Mutations in a minibinder against a DUF5655 domain-containing protein

The starting design is a 63-residue minibinder that lies across the sheet and neighbouring loops of its target, a DUF5655 domain-containing protein from Micrococcaceae. All structures and binding outcomes here are computed predictions, not measurements.

Target sequence: MSWTVDRFFAGSPEALEVYREVSRIASSFGNVEERASKSQVSFRRRRGFAFLWRPGAYVRSEVPVVLSLALPYEAASPRFKQIAHPSPGMWMHHLEITDAGQVDATVAAWMRQAFDFAA

Starting binder sequence: MSKLITIKGKAKFKDLKKLVKKLEKEGYKLVDPDKGIIMPSDILLDLGFDDDEIIEFAFVKEV

The predicted pose of the binder on its target:
């Protein structure tokens, strides 16, 4: 069964509004593919570089959505809930987002860096 | 009565891909090995790792 963004965010207008702003930014980079699945919405060029997912599907959480960004360094910011290091050259940054206003210029800059890293 | 079973390790990405398929079929969920936060395994699989790259991973299952 194919998933769509509307299906993925069904029941959460807050998460959908965050998606719209993230999608607007990612689309401005050019040549970005979006894929929706049961588990996530990915933004991709050669590979996924930014990912939206619903933490409430996995743990008790009132946070509507997480933005996860693959960067080639560990960003120094208290805004990240968690930073994972799955391999020596990649850090996954998990940003909890509760409303579209939190998708600001700083987030856009991190998304651009993630996009450049996925070249 | 619920309990967590945790599997942690390092593997080549080609082997991890097989392990994800097997373990998720058995009810495990991928977590961050350092923090234990569950994340979708699709993210890890879409990060463009080479098959020979060593990836650190963890899985948990509530039983």
């Amino acid at each position: 069964m194919s998933w769509t963004v509307d299906r993925f965010f069904a029941g959460s207008p807050e998460a959908l509004e965050v998606y719209r702003e993230v999608s607007r930014i990612a689309s401005s980079f050019g040549n970005v593919e979006e894929r929706a699945s049961k588990s996530q919405v990915s933004f991709r060029r050669r590979r996924g570089f930014a990912f939206l997912w619903r933490p409430g599907a996995y743990v008790r959480s009132e946070v509507p959505v997480v933005l996860s960004l693959a960067l080639p360094y560990e960003a120094a910011s208290p805004r990240f809930k968690q930073i994972a290091h799955p391999s020596p050259g990649m850090w996954m940054h998990h940003l909890e987002i509760t409303d579209a206003g939190q998708v600001d210029a700083t987030v856009a800059a991190w998304m651009r860096q993630a996009f450049d890293f996925a070249a | 009565m619920s309990k967590l079973i945790t599997i942690k390790g390092k593997a080549k990405f080609k082997d991890l891909k097989k392990l994800v398929k097997k373990l998720e079929k058995e009810g495990y969920k991928l977590v961050d090995p350092d923090k234990g936060i569950i994340m979708p395994s699709d993210i890890l699989l879409d990060l463009g790792f080479d098959d020979d790259e060593i990836i650190e991973f963890a899985f948990v299952k509530e039983v």

The binder's second helix carries Asp42, hydrogen-bonded to target Ser37 and Ser39; Ile43, resting on target Phe51 and Trp53; and Asp46, in a salt bridge with target Arg44. In the following loop, binder Leu47 meets target Phe51, Met90 and Met92, while binder Phe49 covers target Pro86, Ser87 and Met90. Before the helix, binder Ile38 and Pro40 touch target Tyr58, and binder Asp32 bonds to target Gln82. Each step mutates the best binder so far, called the template, and is compared with it.

Step 1. Asp42 to Lys with Asp46 to Arg is predicted to bind much more weakly. The variant cannot be placed reliably, so its contacts are unknown. Both helix positions reverse charge: Lys replaces an acceptor for the target's serine hydroxyls, and Arg would face target Arg44, probably turning attraction into repulsion. The template stays.

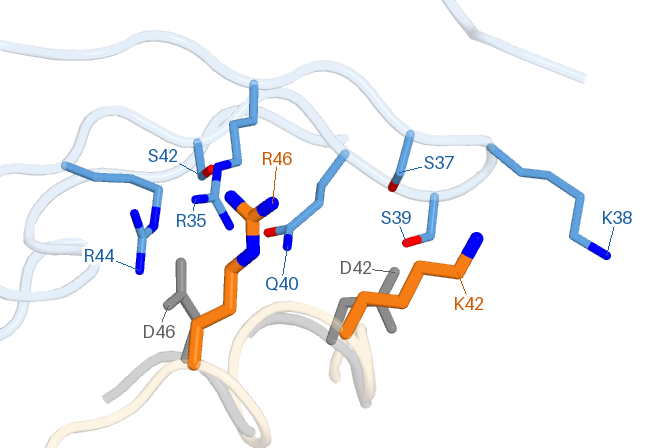
Asp42 to Lys and Asp46 to Arg, overlaid on the template's pose near target Ser37, Ser39 and Arg44, with old side chains gray, new ones orange and target residues blue. Each close-up shows one of several predicted models, with close polar atoms joined by dashes; some don't hold up in repeat predictions, and the text doesn't count them.

Step 2. Ile38 to Arg and Phe49 to Leu together are expected to reduce affinity, and the pose is uncertain. The first puts a charge where a hydrocarbon lay against target Tyr58; the second removes the ring that covered target Pro86 and Met90. Either could weaken nonpolar contact, and neither is kept.

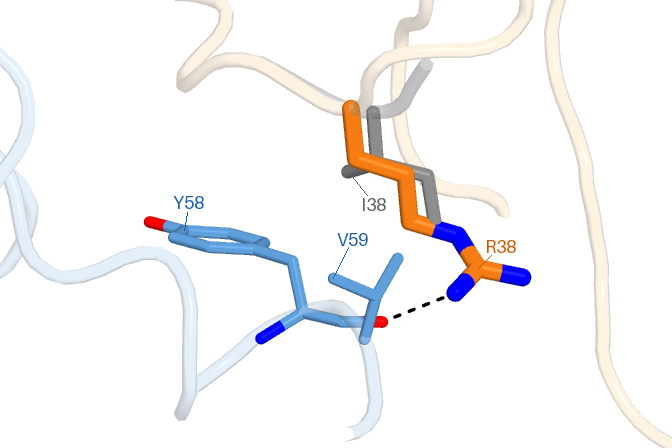
Ile38 to Arg beside target Tyr58 and Val59.

Step 3. With Asp46 to Asn and Phe49 to Trp, the binder is predicted to bind more weakly. No dependable pose emerges. Neutral Asn cannot form the salt bridge to target Arg44, and Trp may fit the patch around target Met90 less well than Phe. Both are dropped.

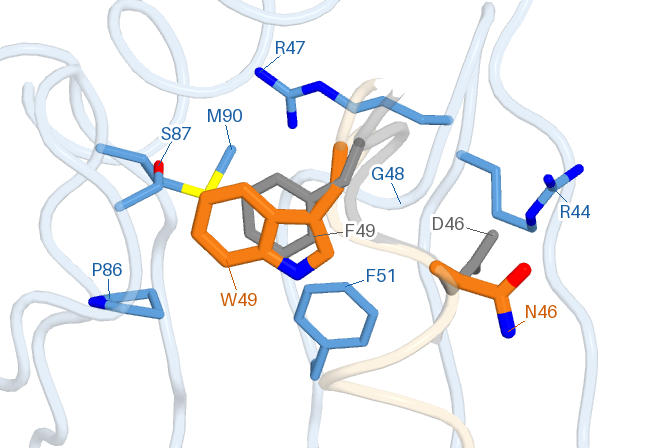
Asp46 to Asn and Phe49 to Trp, overlaid on the template's pose near target Arg44, Pro86 and Met90.

Step 4. Pro40 to Leu plus Asp42 to Thr leaves predicted affinity about the same. Leu, in the loop before the helix, keeps Pro's contacts with target Trp53 and Tyr58 but not Ser39. Thr bonds to target Ser39 and Gln40 instead of Ser37 and Ser39, suggesting that a small hydroxyl can stand in for the acid. Binder Glu56 loses its backbone bond to target Pro86. The template is retained.

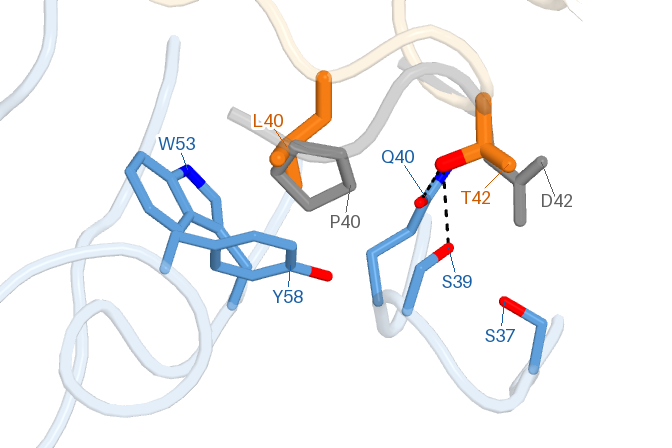
Pro40 to Leu and Asp42 to Thr with target Ser37, Ser39, Gln40, Trp53 and Tyr58.

Step 5. Leu47 to Phe combined with Glu53 to Leu is expected to reduce affinity. The model is too uncertain to assign contacts. A rigid ring may not fit where Leu nestled among target Phe51, Met90 and Met92. Binder Glu53 only grazed target Ser87, but losing its charge could also matter. Neither carries forward.

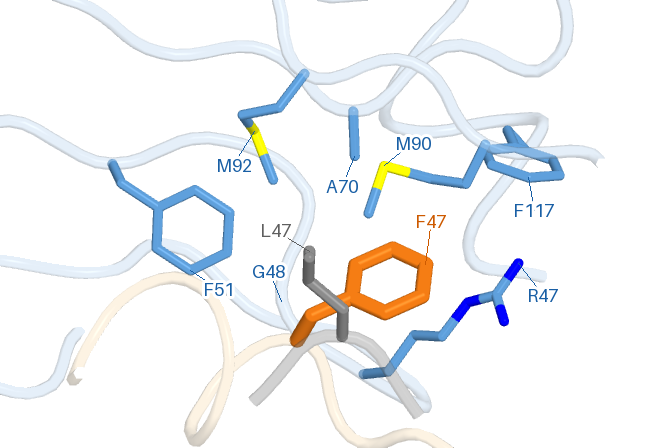
Leu47 to Phe among target Phe51, Met90 and Met92.

Step 6. Ile43 to Leu makes no appreciable difference to predicted binding. This helix position still touches target Phe51, exchanges target Trp53 for Met92, and adds a backbone hydrogen bond to target Gln40. The trade between equally sized side chains appears even, and Ile remains.

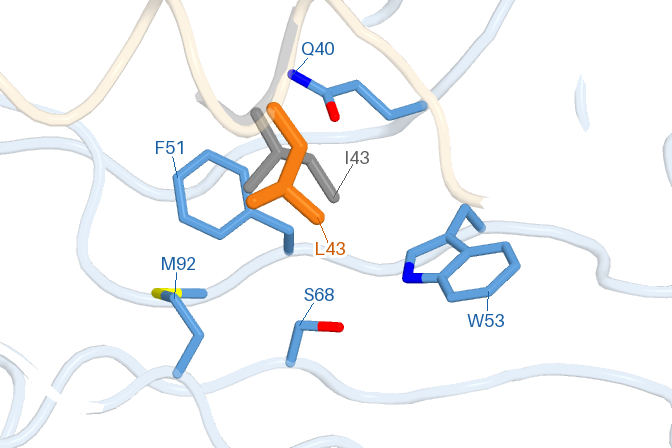
Ile43 to Leu near target Gln40, Phe51, Trp53 and Met92.

Step 7. The variant carrying Ile38 to Phe and Leu47 to Glu is predicted to bind more weakly, with its position unresolved. Glu brings a charge to the nonpolar patch Leu occupied, a plausible cost despite nearby target arginines. The effect of a bulkier group beside target Tyr58 cannot be separated from this. Both are discarded.

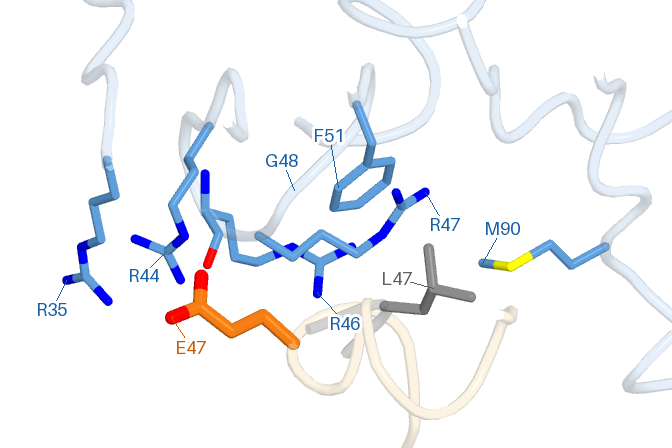
Leu47 to Glu, overlaid on the template's pose near target Arg47, Phe51 and Met90.

Step 8. Ile43 to Met is expected to enhance affinity. Met keeps Ile's contacts with target Phe51 and Trp53, adds Ser68 and Met92, and forms a backbone bond to target Gln40. Leu also gained that bond and Met92 without predicted benefit, so the likelier explanation is that the longer, flexible chain covers more of the sheet. This variant becomes the template.

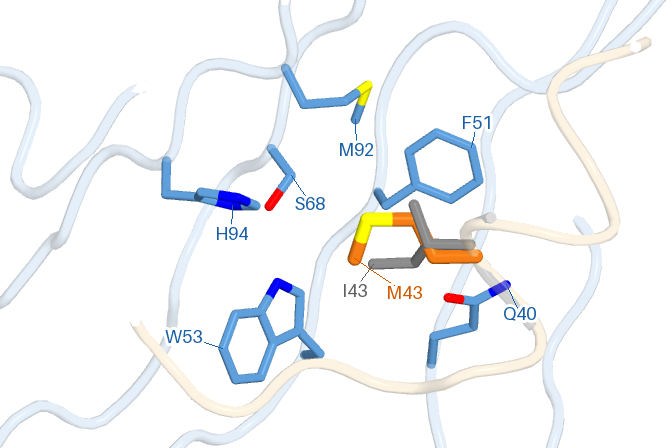
Ile43 to Met against target Phe51, Trp53, Ser68 and Met92.

Step 9. After Lys35 to Gln and Met39 to Val, the binder is predicted to bind more tightly. Both loop positions behave much as before, with 35 brushing target Gln82 and 39 touching target Trp53. Binder Met43 shifts from target Trp53 to His94. These small changes do not clearly explain the result, and both mutations join the template.

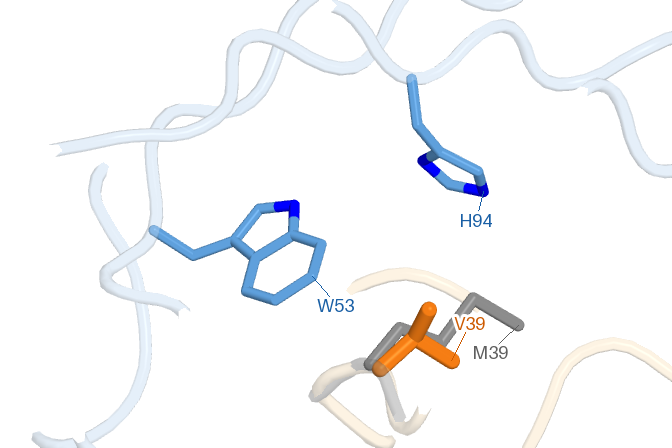
Met39 to Val near target Trp53 and His94.

Step 10. Met43 to Ser together with Leu47 to Asp is expected to reduce affinity sharply. The binder no longer has a credible placement. Both original side chains lay against target Phe51 and Met92, and short polar replacements would probably leave that hydrophobic surface poorly covered. The template stands.

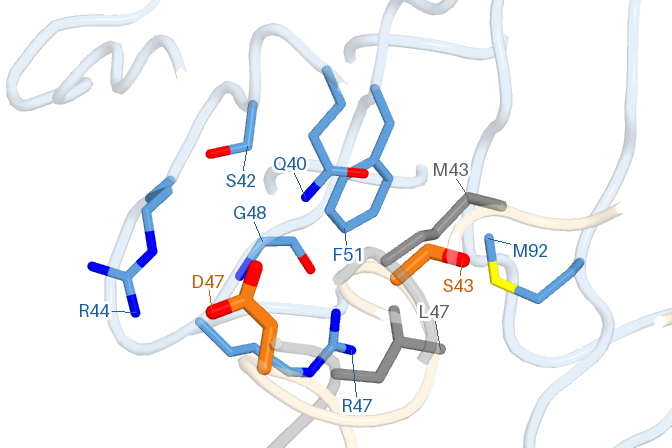
Met43 to Ser and Leu47 to Asp, overlaid on the template's pose near target Phe51 and Met92.

Step 11. Predicted binding is essentially unchanged by Lys29 to Arg and Ile55 to Leu. In the binder's second strand, Arg reaches target Tyr58, whereas Lys had no lasting contact. In the third, Leu skims target Pro86 and Ser87 as Ile did. Binder Met43 regains target Trp53, but binder Glu56 loses its backbone bond to target Pro86, perhaps offsetting the additions. Neither is adopted.

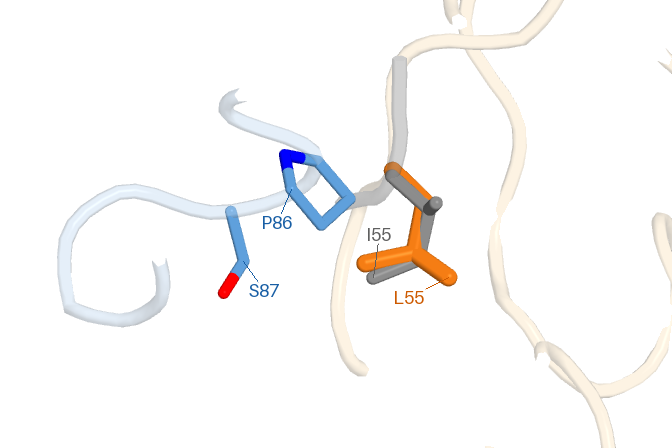
Ile55 to Leu beside target Pro86 and Ser87.

Step 12. Asp42 to Val with Met43 to Leu is predicted to bind far more weakly. Val still touches target Gln40 but cannot hydrogen-bond to target Ser37 or Ser39. Leu gives up target Ser68 and His94, and binder Asp46 sits less closely against target Arg44. Polar bonding and hydrophobic reach probably both suffer, and the pair is set aside.

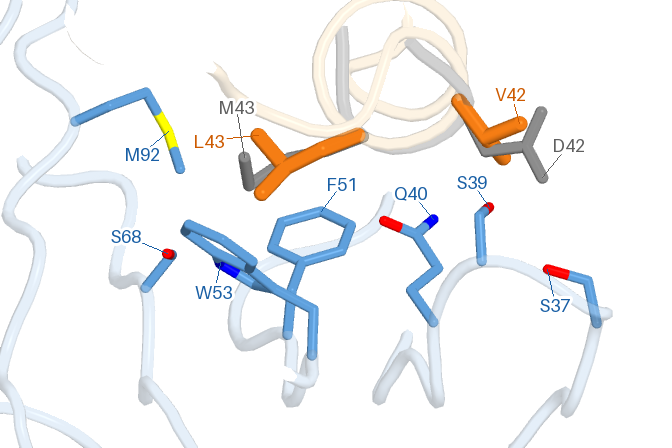
Asp42 to Val and Met43 to Leu near target Ser37, Ser39, Phe51 and Ser68.

Step 13. Lys29 to Glu and Asp42 to Asn are expected to reduce affinity greatly. Glu gains contact with target Tyr58. Asn keeps the bond to target Ser39, loses Ser37 and makes a backbone bond to Gln40, while binder Asp32, Ile37 and Met43 all lose target His94. Since Thr42 also lacked the charge and the Ser37 bond, the shift away from His94 or the charge reversal at binder position 29 may contribute. Neither mutation is kept.

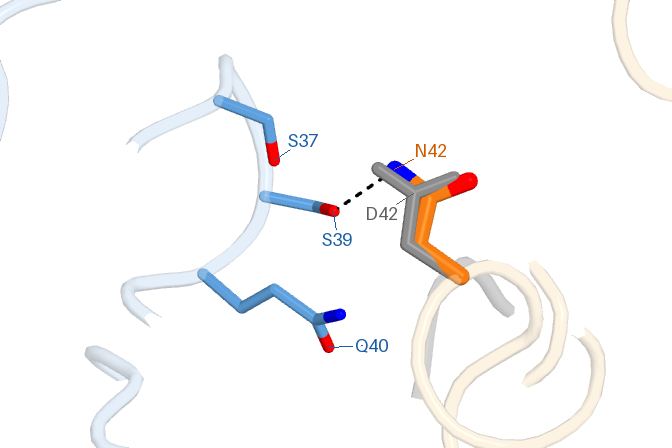
Asp42 to Asn beside target Ser37, Ser39 and Gln40.

Step 14. The binder with Pro40 to Val and Leu47 to Ile is predicted to bind much more weakly, and its pose is doubtful. Pro lay against target Trp53 and Tyr58, and Leu against target Phe51, Met90 and Met92. Both replacements remain nonpolar but branch next to the backbone, which may disturb the fit at either end of the helix. The template is unchanged.

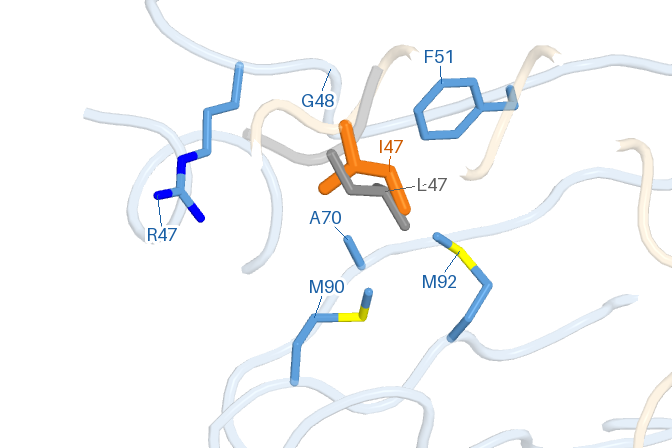
Leu47 to Ile among target Phe51, Met90 and Met92.

Step 15. Leu4 to Ile alongside Glu56 to Arg is expected to enhance affinity. Position 4, in the binder's first strand, has no regular target contact either way. In the third strand, Arg keeps Glu's backbone bond to target Pro86, lies against that proline and bonds to the backbone of target His85. A long hydrogen-bond donor plausibly suits this loop, although the mutations are not tested separately. Both enter the template.

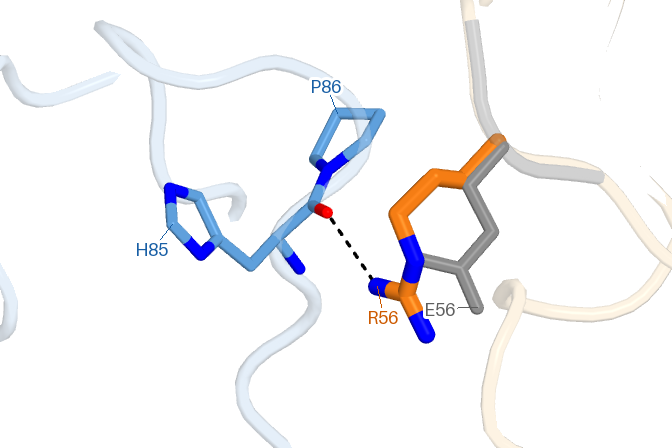
Glu56 to Arg beside target His85 and Pro86.

Step 16. Ile38 to Pro is predicted to bind more weakly. Pro keeps target Tyr58 and adds Val59, but neighbouring binder Ile37 loses target Trp53 and Lys81 as it and binder Gln35 settle against target Gln82. Proline's constrained backbone may reshape the loop unfavorably, so Ile stays.

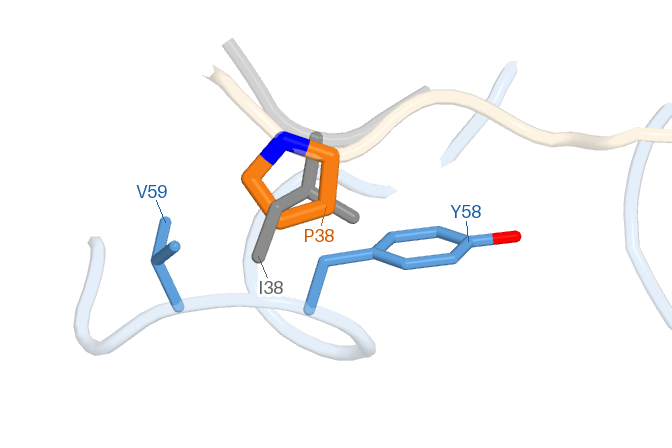
Ile38 to Pro beside target Tyr58 and Val59.

Step 17. Pro33 to Leu is expected to reduce affinity. Both loop residues only skirt the target near Ala84 and His85. Binder Gln35 and Ile37 gain target Gln82, and binder Met43 gains target Trp53, so the contacts do not explain the outcome. Proline may help hold the loop's shape, and it is retained.

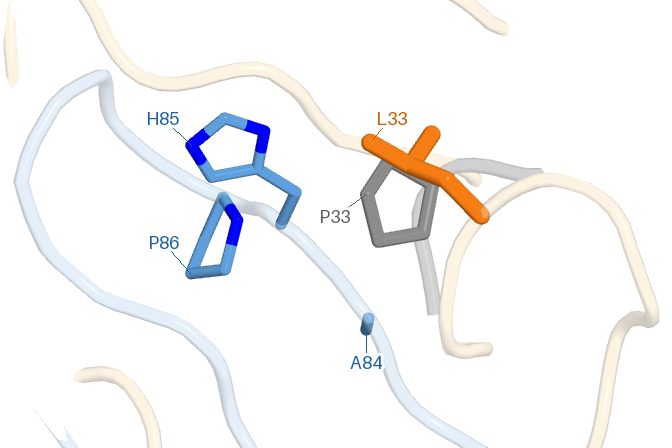
Pro33 to Leu near target Ala84, His85 and Pro86.

Step 18. With Val20 to Ile and Val31 to Ala, the binder is predicted to bind more tightly. These positions, in its first helix and second strand, make no sustained target contact before or after. Any effect is presumably indirect, perhaps through the binder's own fold. Both are carried forward.

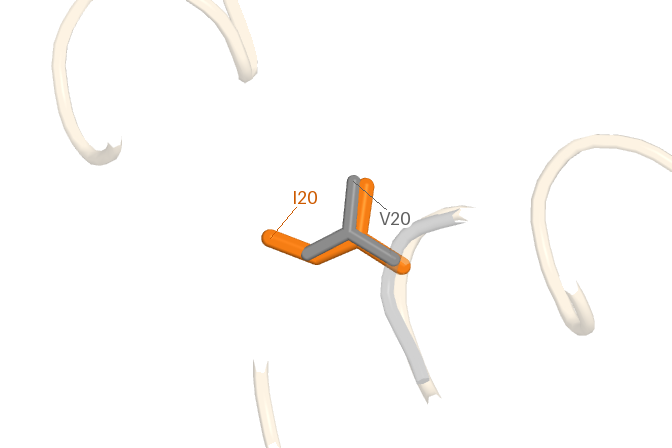
Val20 to Ile, with no target residue close enough to draw.

Step 19. Asp34 to Tyr plus Gln35 to Lys is expected to reduce affinity. Both loop positions go from glancing to firmer contact, Tyr with target Ala84 and His85 and Lys with target Gln82, and binder Phe49 gains target Pro86. However, binder Asp32 loses its hydrogen bond to target His94, which may outweigh the added contact. Neither is adopted.

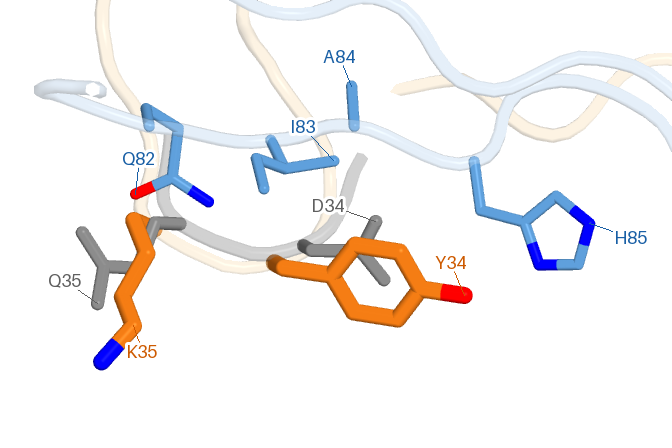
Asp34 to Tyr and Gln35 to Lys along target Gln82, Ile83, Ala84 and His85.

The best design is the template from step 18, which has a confidently modelled interface and is predicted to bind much more tightly than the start. It carries Leu4 to Ile, Val20 to Ile, Val31 to Ala, Lys35 to Gln, Met39 to Val, Ile43 to Met and Glu56 to Arg.

Final binder sequence: MSKIITIKGKAKFKDLKKLIKKLEKEGYKLADPDQGIIVPSDMLLDLGFDDDEIIRFAFVKEV

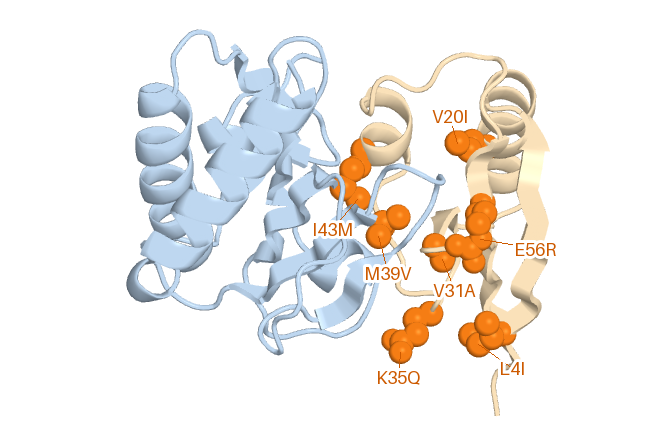
The final complex, with the target pale blue, the binder pale orange and side chains that differ from the start as orange spheres.

The predictions favor a hydrophobic centre over target Phe51 and Met92, supplied by binder Met43 and Leu47. Long, flexible Met at 43 is the only improvement isolated to a single mutation. Binder Ile38, Val39 and Pro40 extend the nonpolar cover to target Trp53 and Tyr58, and binder Phe49 extends it to target Met90.

Around this centre, the models favor polar partners: binder Asp46 for target Arg44, a small hydrogen-bonding residue at binder position 42 (Asp, or possibly Thr) for target Ser39, binder Asp32 for target Gln82 and His94, and binder Arg56 for the target backbone at His85 and Pro86.

The predictions disfavor positive charges at binder positions 42 and 46, short polar or acidic groups in the hydrophobic centre, and every tested replacement of binder Leu47 or Phe49, though these all come from paired mutations. Single mutations argue against proline at binder position 38 and against Leu in place of binder Pro33. Extra contact at the rim does not by itself improve predicted affinity.